The target is phage tail protein E.

Target sequence: MSKKNDNAITLAKPVVRGDEKITQVTITDEIKQAGSLRGLKLVNVMNMDVDSVAILLTRVTSPRLKQTEINEMDTRDFVSLSEALVPFLTPAGSGASSEAETENQ

Starting minibinder sequence: SAEEAANNARLDRYLRNIDKFEDMFARQKIDFDRFKRKLARKVARQKRSGGKGTLAAFLRLMRAAIDDVLAEQ

Predicted structure:
């Protein structure tokens, strides 16, 4: 059990910005701020509204992804980033540790 | 059971909302109709097995359906 657990998502298809290549993306603590959902409805994010999820990702990713980059990203990467959002979007008492866990220890 | 019914209803709701992904799949040259059919089949299996209907569970089915379509293309 020596594996380090970064919250970084390794992209199947790197995002290219000129000379820069983004290969890993992290969901930041900004998602915990109420302002992160400004203009969005949580129910839409929780129901897989792609437009709402994409906007949220522009706000809470590091390196911060642009809308155009999210619109063009690999669909597998979009799904991975969406999965990373889920623990923050569920009620604190129900979602953090007991949901259908991706971590089987 | 009531829990199974709630899980199934959530999976159906997620599946109804998937149509908005069509443009994203088209831009990536992934056959959206085939993806939808595979996803619906996986959702049906999840329901039959009494599986979870959480957003996380649905996203895992979605990933598997994407992988299946890409393997066939």
């Amino acid at each position: 059990m020596s594996k380090k657990n970064d919250n970084a998502i390794t992209l199947a298809k790197p995002v290219v910005r000129g000379d820069e290549k983004i290969t890993q993306v992290t969901i930041t603590d900004e998602i915990k701020q109420a302002g992160s959902l400004r203009g969005l409805k949580l129910v839409n994010v929780m129901n897989m509204d792609v437009d709402s999820v994409a906007i949220l990702l522009t706000r809470v990713t590091s390196p911060r992804l642009k809308q155009t980059e999210i619109n063009e990203m690999d669909t597998r990467d979009f799904v991975s980033l969406s999965e990373a959002l889920v623990p923050f979007l569920t009620p604190a008492g129900s979602g953090a540790s007991s949901e259908a866990e991706t971590e089987n220890q | 059971s009531a829990e199974e019914a709630a899980n199934n209803a959530r999976l159906d709701r997620y599946l109804r909302n998937i149509d908005k992904f069509e443009d994203m799949f088209a831009r990536q040259k992934i056959d959206f109709d085939r993806f939808k059919r595979k996803l619906a089949r996986k959702v049906a299996r999840q329901k039959r097995s009494g599986g979870k209907g959480t957003l996380a569970a649905f996203l895992r089915l979605m990933r598997a359906a994407i992988d299946d379509v890409l393997a066939e293309q």

All structures and binding outcomes described here were predicted by computation, not measured.

The first mutant, Arg13His in helix 1 of the binder, was predicted to bind much better and became the working design. Arg13 had packed against and hydrogen-bonded to target Asn47; histidine kept only the hydrogen bond. Nearby, binder Tyr14 moved from target Asn47 to Met48, and binder Met24 reached target Val50. Binder Lys20 gave up its salt bridge with target Asp49 and replaced binder Asn17 in bonding to the Asn47 backbone. The shorter side chain may have let the helix settle closer to the target's hydrophobic residues.

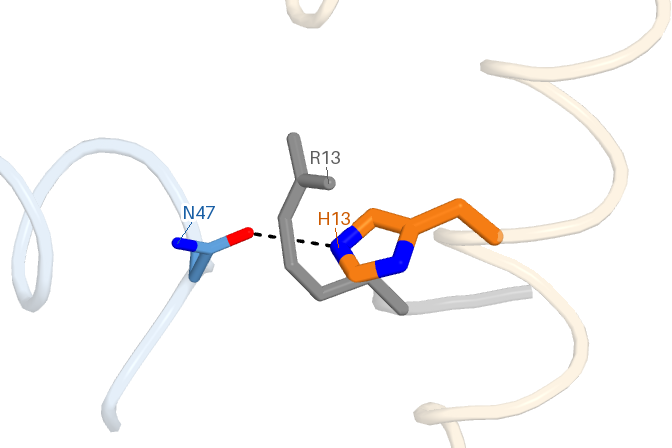
Arg13His beside target Asn47, with the old side chain in gray, the new one in orange and target residues in blue. Only one of the repeated predictions is pictured each time, with dashes for its possible hydrogen bonds; the text follows the consensus of the predictions, so the two can differ.

With Tyr14Val, one position along, predicted affinity fell. Tyrosine had rested on target Met48. Valine touched both Met48 and Asn47, and binder Arg10 reached target Met46, but binder Phe58 lost Met48 and binder Lys20 lost its hydrogen bond. A small, branched side chain probably supported this part of the interface less well than the aromatic ring.

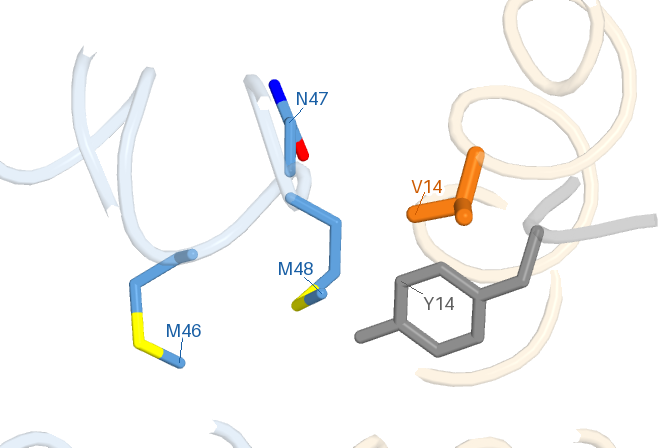
Tyr14Val with target Met46, Asn47 and Met48.

Met24Leu, further down helix 1, was expected to hurt binding. Methionine had spanned target Val50, Thr75 and Phe78. Leucine no longer reached Val50, and binder Phe21 came away from Phe78. Both side chains are hydrophobic, so methionine's length and flexibility likely made the difference.

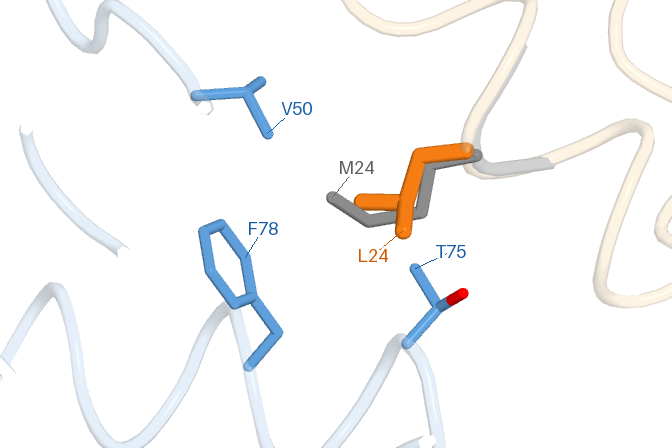
Met24Leu with target Val50, Thr75 and Phe78.

Ala56Ile, in helix 3 of the binder, was predicted to be neutral and was not kept. Alanine had touched only target Val86, whereas isoleucine also met Glu83 and Pro87. The added packing brought no clear benefit, and elsewhere binder Gln28 slipped off target Asp74.

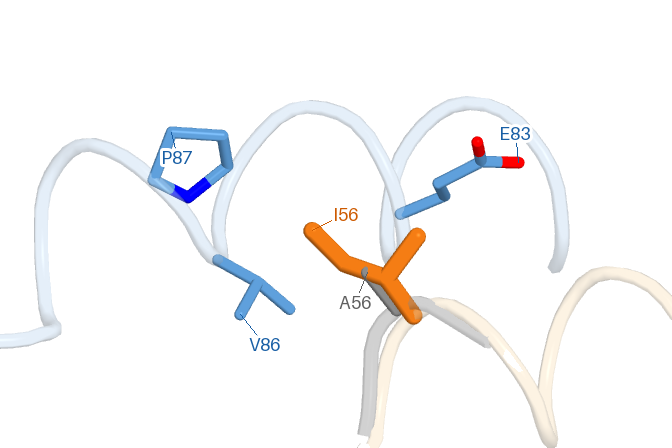
Ala56Ile with target Glu83, Val86 and Pro87.

Predicted binding was far weaker for Arg63Asp, also in helix 3. Arginine had lain against target Arg76 and hydrogen-bonded to Ser80. The mutant could not be placed reliably on the target, so its contacts are unknown. Aspartate may have been too short to reach Ser80, and its negative charge could have been repelled by target Glu83.

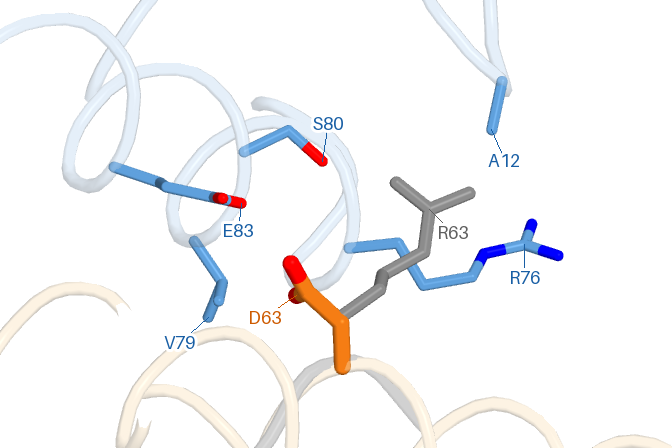
Arg63Asp laid onto the earlier design's pose, with target Arg76, Val79, Ser80 and Glu83.

The Leu59Tyr mutant was predicted to bind better, and the swap joined His13 in the working design. Leucine had sat in helix 3 against target Met48, Val79, Ser82 and Glu83. Tyrosine retained all of these and extended to Val86. Its broad ring probably covered this partly hydrophobic surface more fully, with a hydroxyl that the polar neighbours could tolerate.

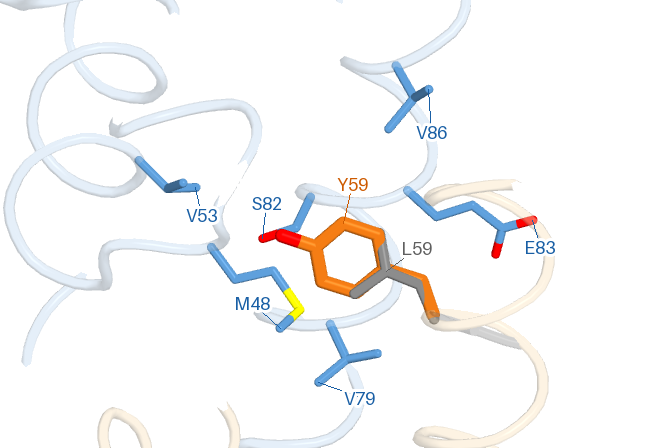
Leu59Tyr with target Met48, Val53, Val79, Ser82, Glu83 and Val86.

Ala56Met left predicted affinity about the same, so alanine stayed. Methionine reached beyond target Val86 to Glu83, Pro87 and Ala100, while binder Gln28 lost its packing on target Asp74 and its hydrogen bonds to Thr75. As with isoleucine, a larger hydrophobic residue here touched more of the target without a net gain.

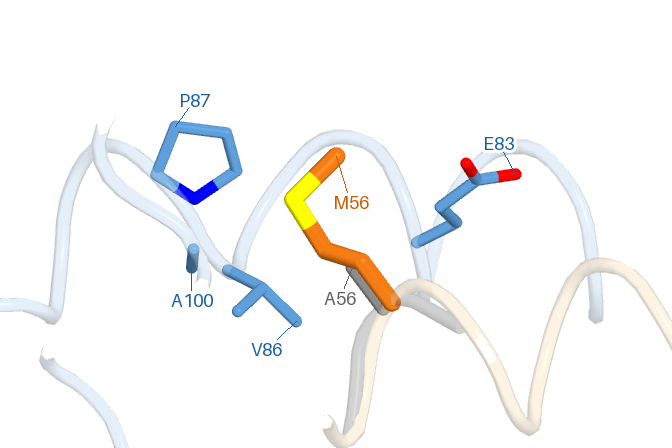
Ala56Met with target Glu83, Val86, Pro87 and Ala100.

Gln28Leu, at the end of helix 1, was predicted to be strongly deleterious. Glutamine had hydrogen-bonded to the backbone of target Met73 and Thr75 and to the Thr75 side chain, while packing on Asp74. Leucine merely rested against Thr75. It cannot hydrogen-bond through its side chain, and probably left the target's backbone groups covered but without a partner.

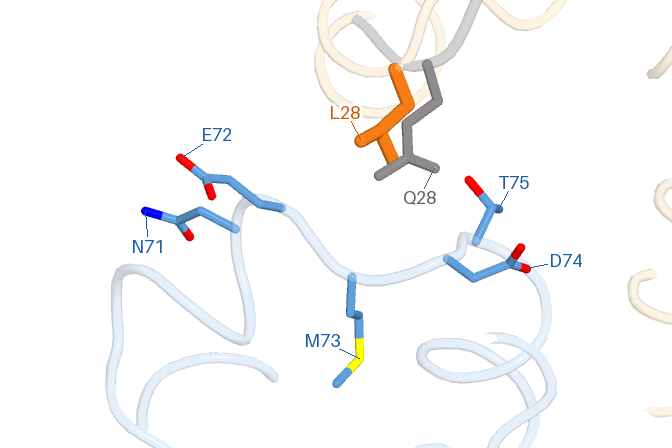
Gln28Leu with target Asn71, Glu72, Met73, Asp74 and Thr75.

Next door, Arg27Tyr was expected to make little difference and was set aside. Arginine had only grazed target Asn71. Tyrosine packed on target Glu72, but binder Gln28 again lost its contacts with Asp74 and Thr75. These changes may have cancelled out, or both may have been minor.

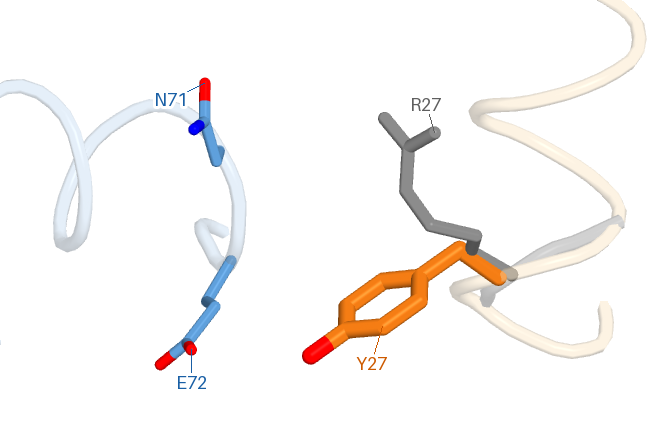
Arg27Tyr with target Asn71 and Glu72.

The Gln28Asn mutant was predicted to bind about as well as the working design, which kept glutamine. Asparagine reproduced the hydrogen bonds to target Met73 and Thr75 and packed on Asp74 and Thr75. Set beside the leucine mutant, this suggested that the amide group mattered more than the exact length of the side chain.

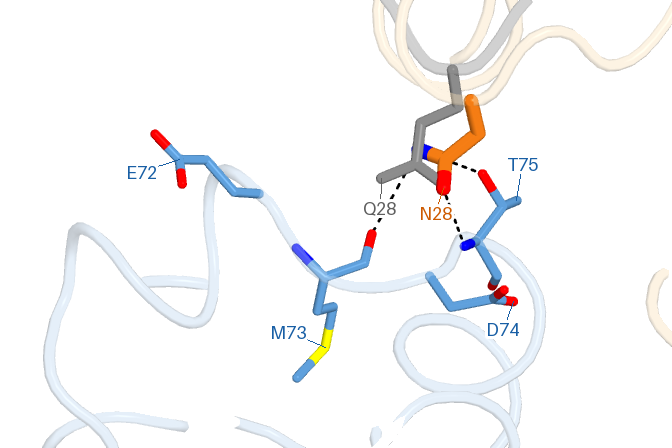
Gln28Asn with target Glu72, Met73, Asp74 and Thr75.

Ala6Ile, near the start of helix 1, did not appreciably change predicted binding and was dropped. Neither residue made a lasting contact with the target, so the extra hydrophobic bulk apparently had nothing to pack against.

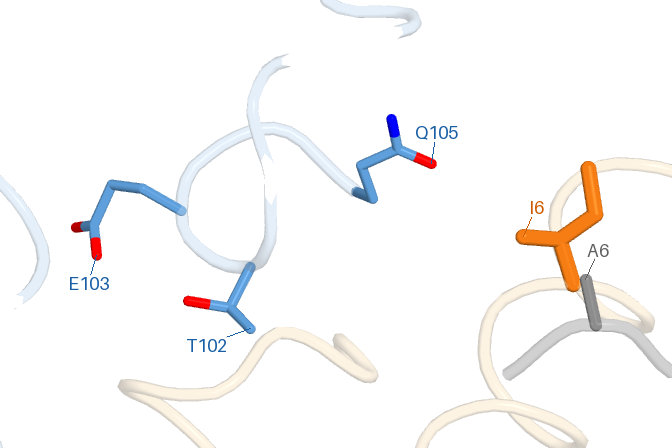
Ala6Ile with target Thr102, Glu103 and Gln105.

Predicted affinity held steady with Lys20Arg, midway along helix 1, and lysine was retained. Lysine had hydrogen-bonded to the backbone of target Asn47, whereas arginine formed a salt bridge with Asp49. Binder Gln28 also lost its hydrogen bonds to target Thr75. Either long, positive side chain seemed able to find a partner here.

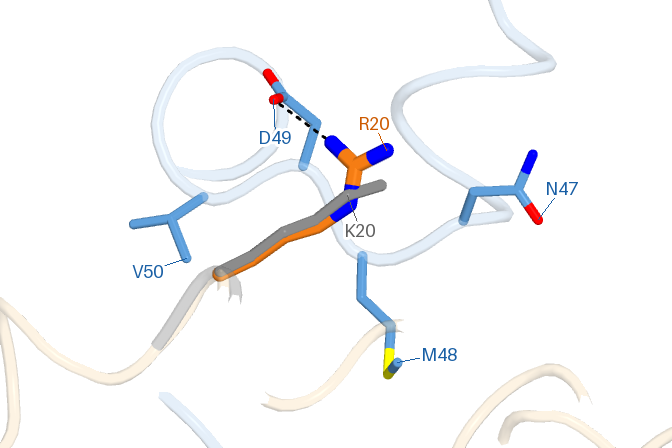
Lys20Arg with target Asn47, Met48, Asp49 and Val50.

Met62Asn, in helix 3, was expected to hurt binding badly. Methionine had packed on target Val79, and with asparagine no dependable bound arrangement emerged. A short polar residue is a poor match for valine, and it may also have disturbed the packing between the binder's own helices.

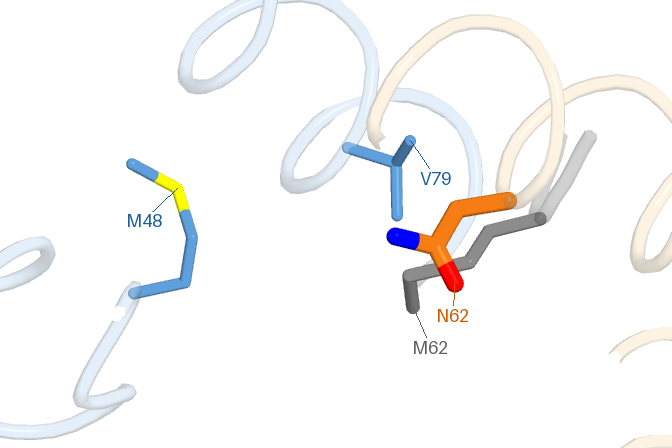
Met62Asn with target Met48 and Val79.

One helical turn further on, Ile66Phe was predicted to bind much worse. Isoleucine had packed on target Arg76 and Val79; phenylalanine kept Arg76 but exchanged Val79 for Thr75. Binder Tyr59 also lost Val79, and new polar contacts, including a salt bridge from binder Arg63 to target Glu83, did not compensate. The ring was probably too bulky and pushed helix 3 off Val79.

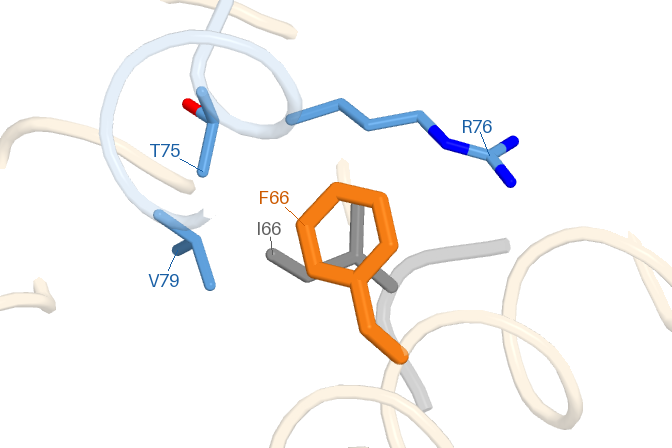
Ile66Phe with target Thr75, Arg76 and Val79.

Predicted affinity fell sharply with Leu55Asp, near the start of helix 3. Leucine had nestled among target Met46, Met48 and Val86, but aspartate touched only Val86. Binder Met24 lost target Val50 as well, although binder Asp67 gained a salt bridge with target Arg76. Placing a charge on this hydrophobic patch was likely costly, on top of the lost packing.

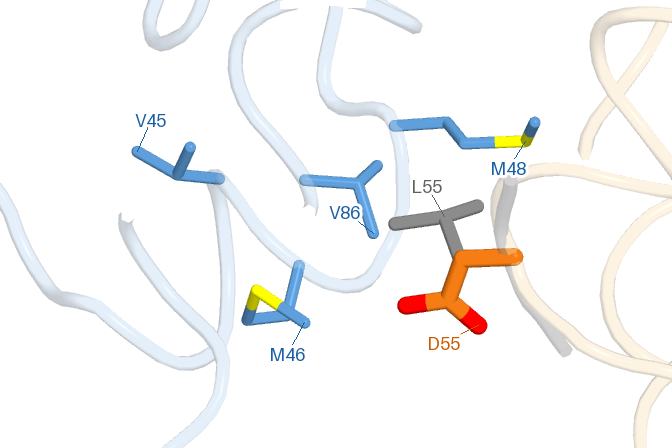
Leu55Asp with target Val45, Met46, Met48 and Val86.

Arg27Thr was predicted to be neutral and was not carried forward. Arginine's faint contact with target Asn71 disappeared, and threonine found no stable partner. With arginine, tyrosine and threonine faring alike, binder position 27 appeared to contribute little.

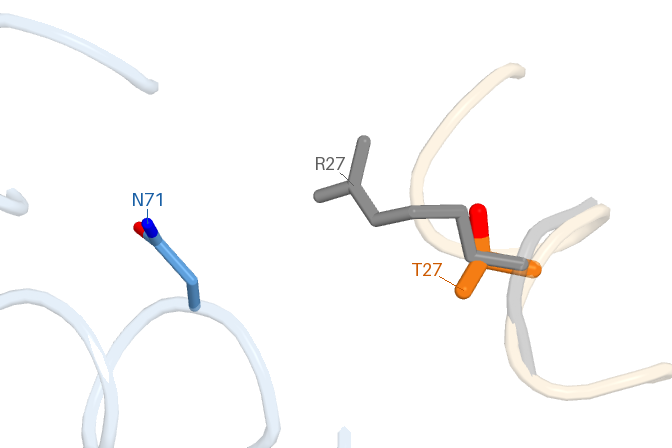
Arg27Thr with target Asn71.

For Arg60Lys, in helix 3, predicted binding was essentially unchanged, and arginine remained. Both residues packed on target Glu83 and formed a salt bridge with it, so either positive group seemed sufficient.

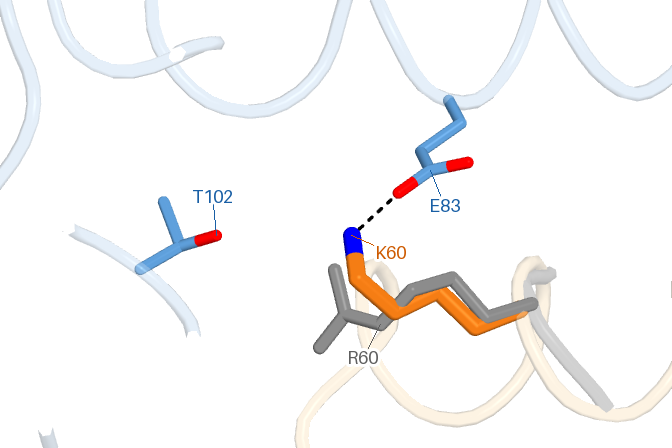
Arg60Lys with target Glu83 and Thr102.

The Tyr59Asn mutant was predicted to bind far worse. Tyrosine had covered target Met48, Val79, Ser82, Glu83 and Val86, and the mutant gave no trustworthy model of the complex. The order of tyrosine, then leucine, then asparagine suggested that this position rewarded a large nonpolar surface.

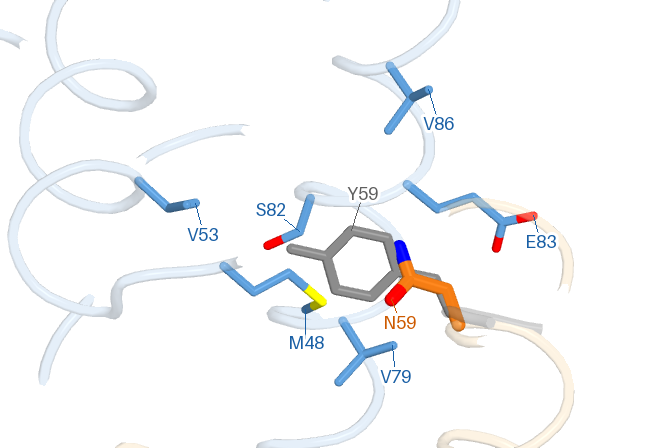
Tyr59Asn with target Met48, Val53, Val79, Ser82, Glu83 and Val86.

Leu55Val was expected neither to help nor to hurt, and leucine was kept. Valine lost target Met46 but still packed on Met48 and Val86, while binder Phe21 and Gln28 shed some contacts. Compared with aspartate, this implied that staying hydrophobic and touching Met48 mattered more than reaching Met46.

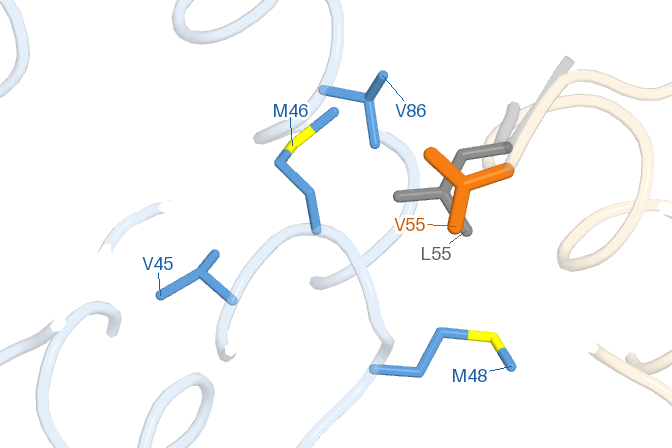
Leu55Val with target Val45, Met46, Met48 and Val86.

The best design overall carried Arg13His and Leu59Tyr. It was predicted to bind much better than the starting design, and its interface was modelled with confidence.

Final sequence: SAEEAANNARLDHYLRNIDKFEDMFARQKIDFDRFKRKLARKVARQKRSGGKGTLAAFYRLMRAAIDDVLAEQ

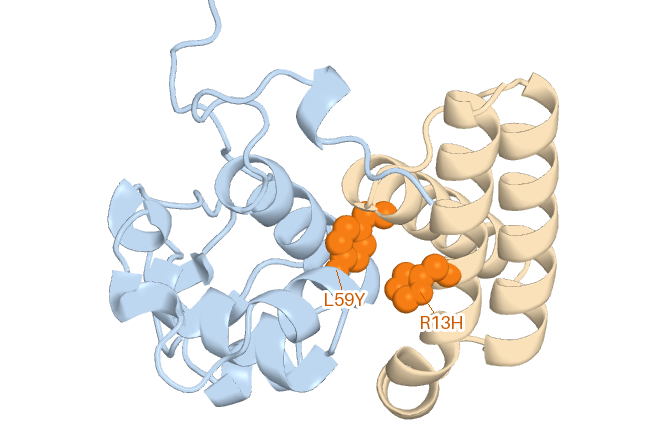
The final complex, with the target in pale blue, the binder in pale orange and the side chains that differ from the start as orange spheres.

The predictions favored a binder that covered the hydrophobic surface formed by target Met48, Val50, Phe78, Val79 and Val86. On helix 3, that meant a large aromatic residue at binder position 59, an aliphatic one at 55, methionine at 62, and isoleucine rather than a bulky ring at 66. On helix 1, tyrosine was preferred to valine at 14 and methionine to leucine at 24. Binder Phe21 and Phe58 also packed on this surface but were never swapped.

Around that surface, the predictions favored histidine at binder position 13 for target Asn47, an amide at 28 for the backbone around target Met73 and Thr75, and arginine at 63 for target Arg76 and Ser80. Lysine and arginine served equally at 20 and 60, and the swaps at 6, 27 and 56 made little difference. The changes most strongly disfavored were short polar or charged residues at 55, 59 and 62, a negative charge at 63, extra bulk at 66, and a nonpolar residue in place of the amide at 28.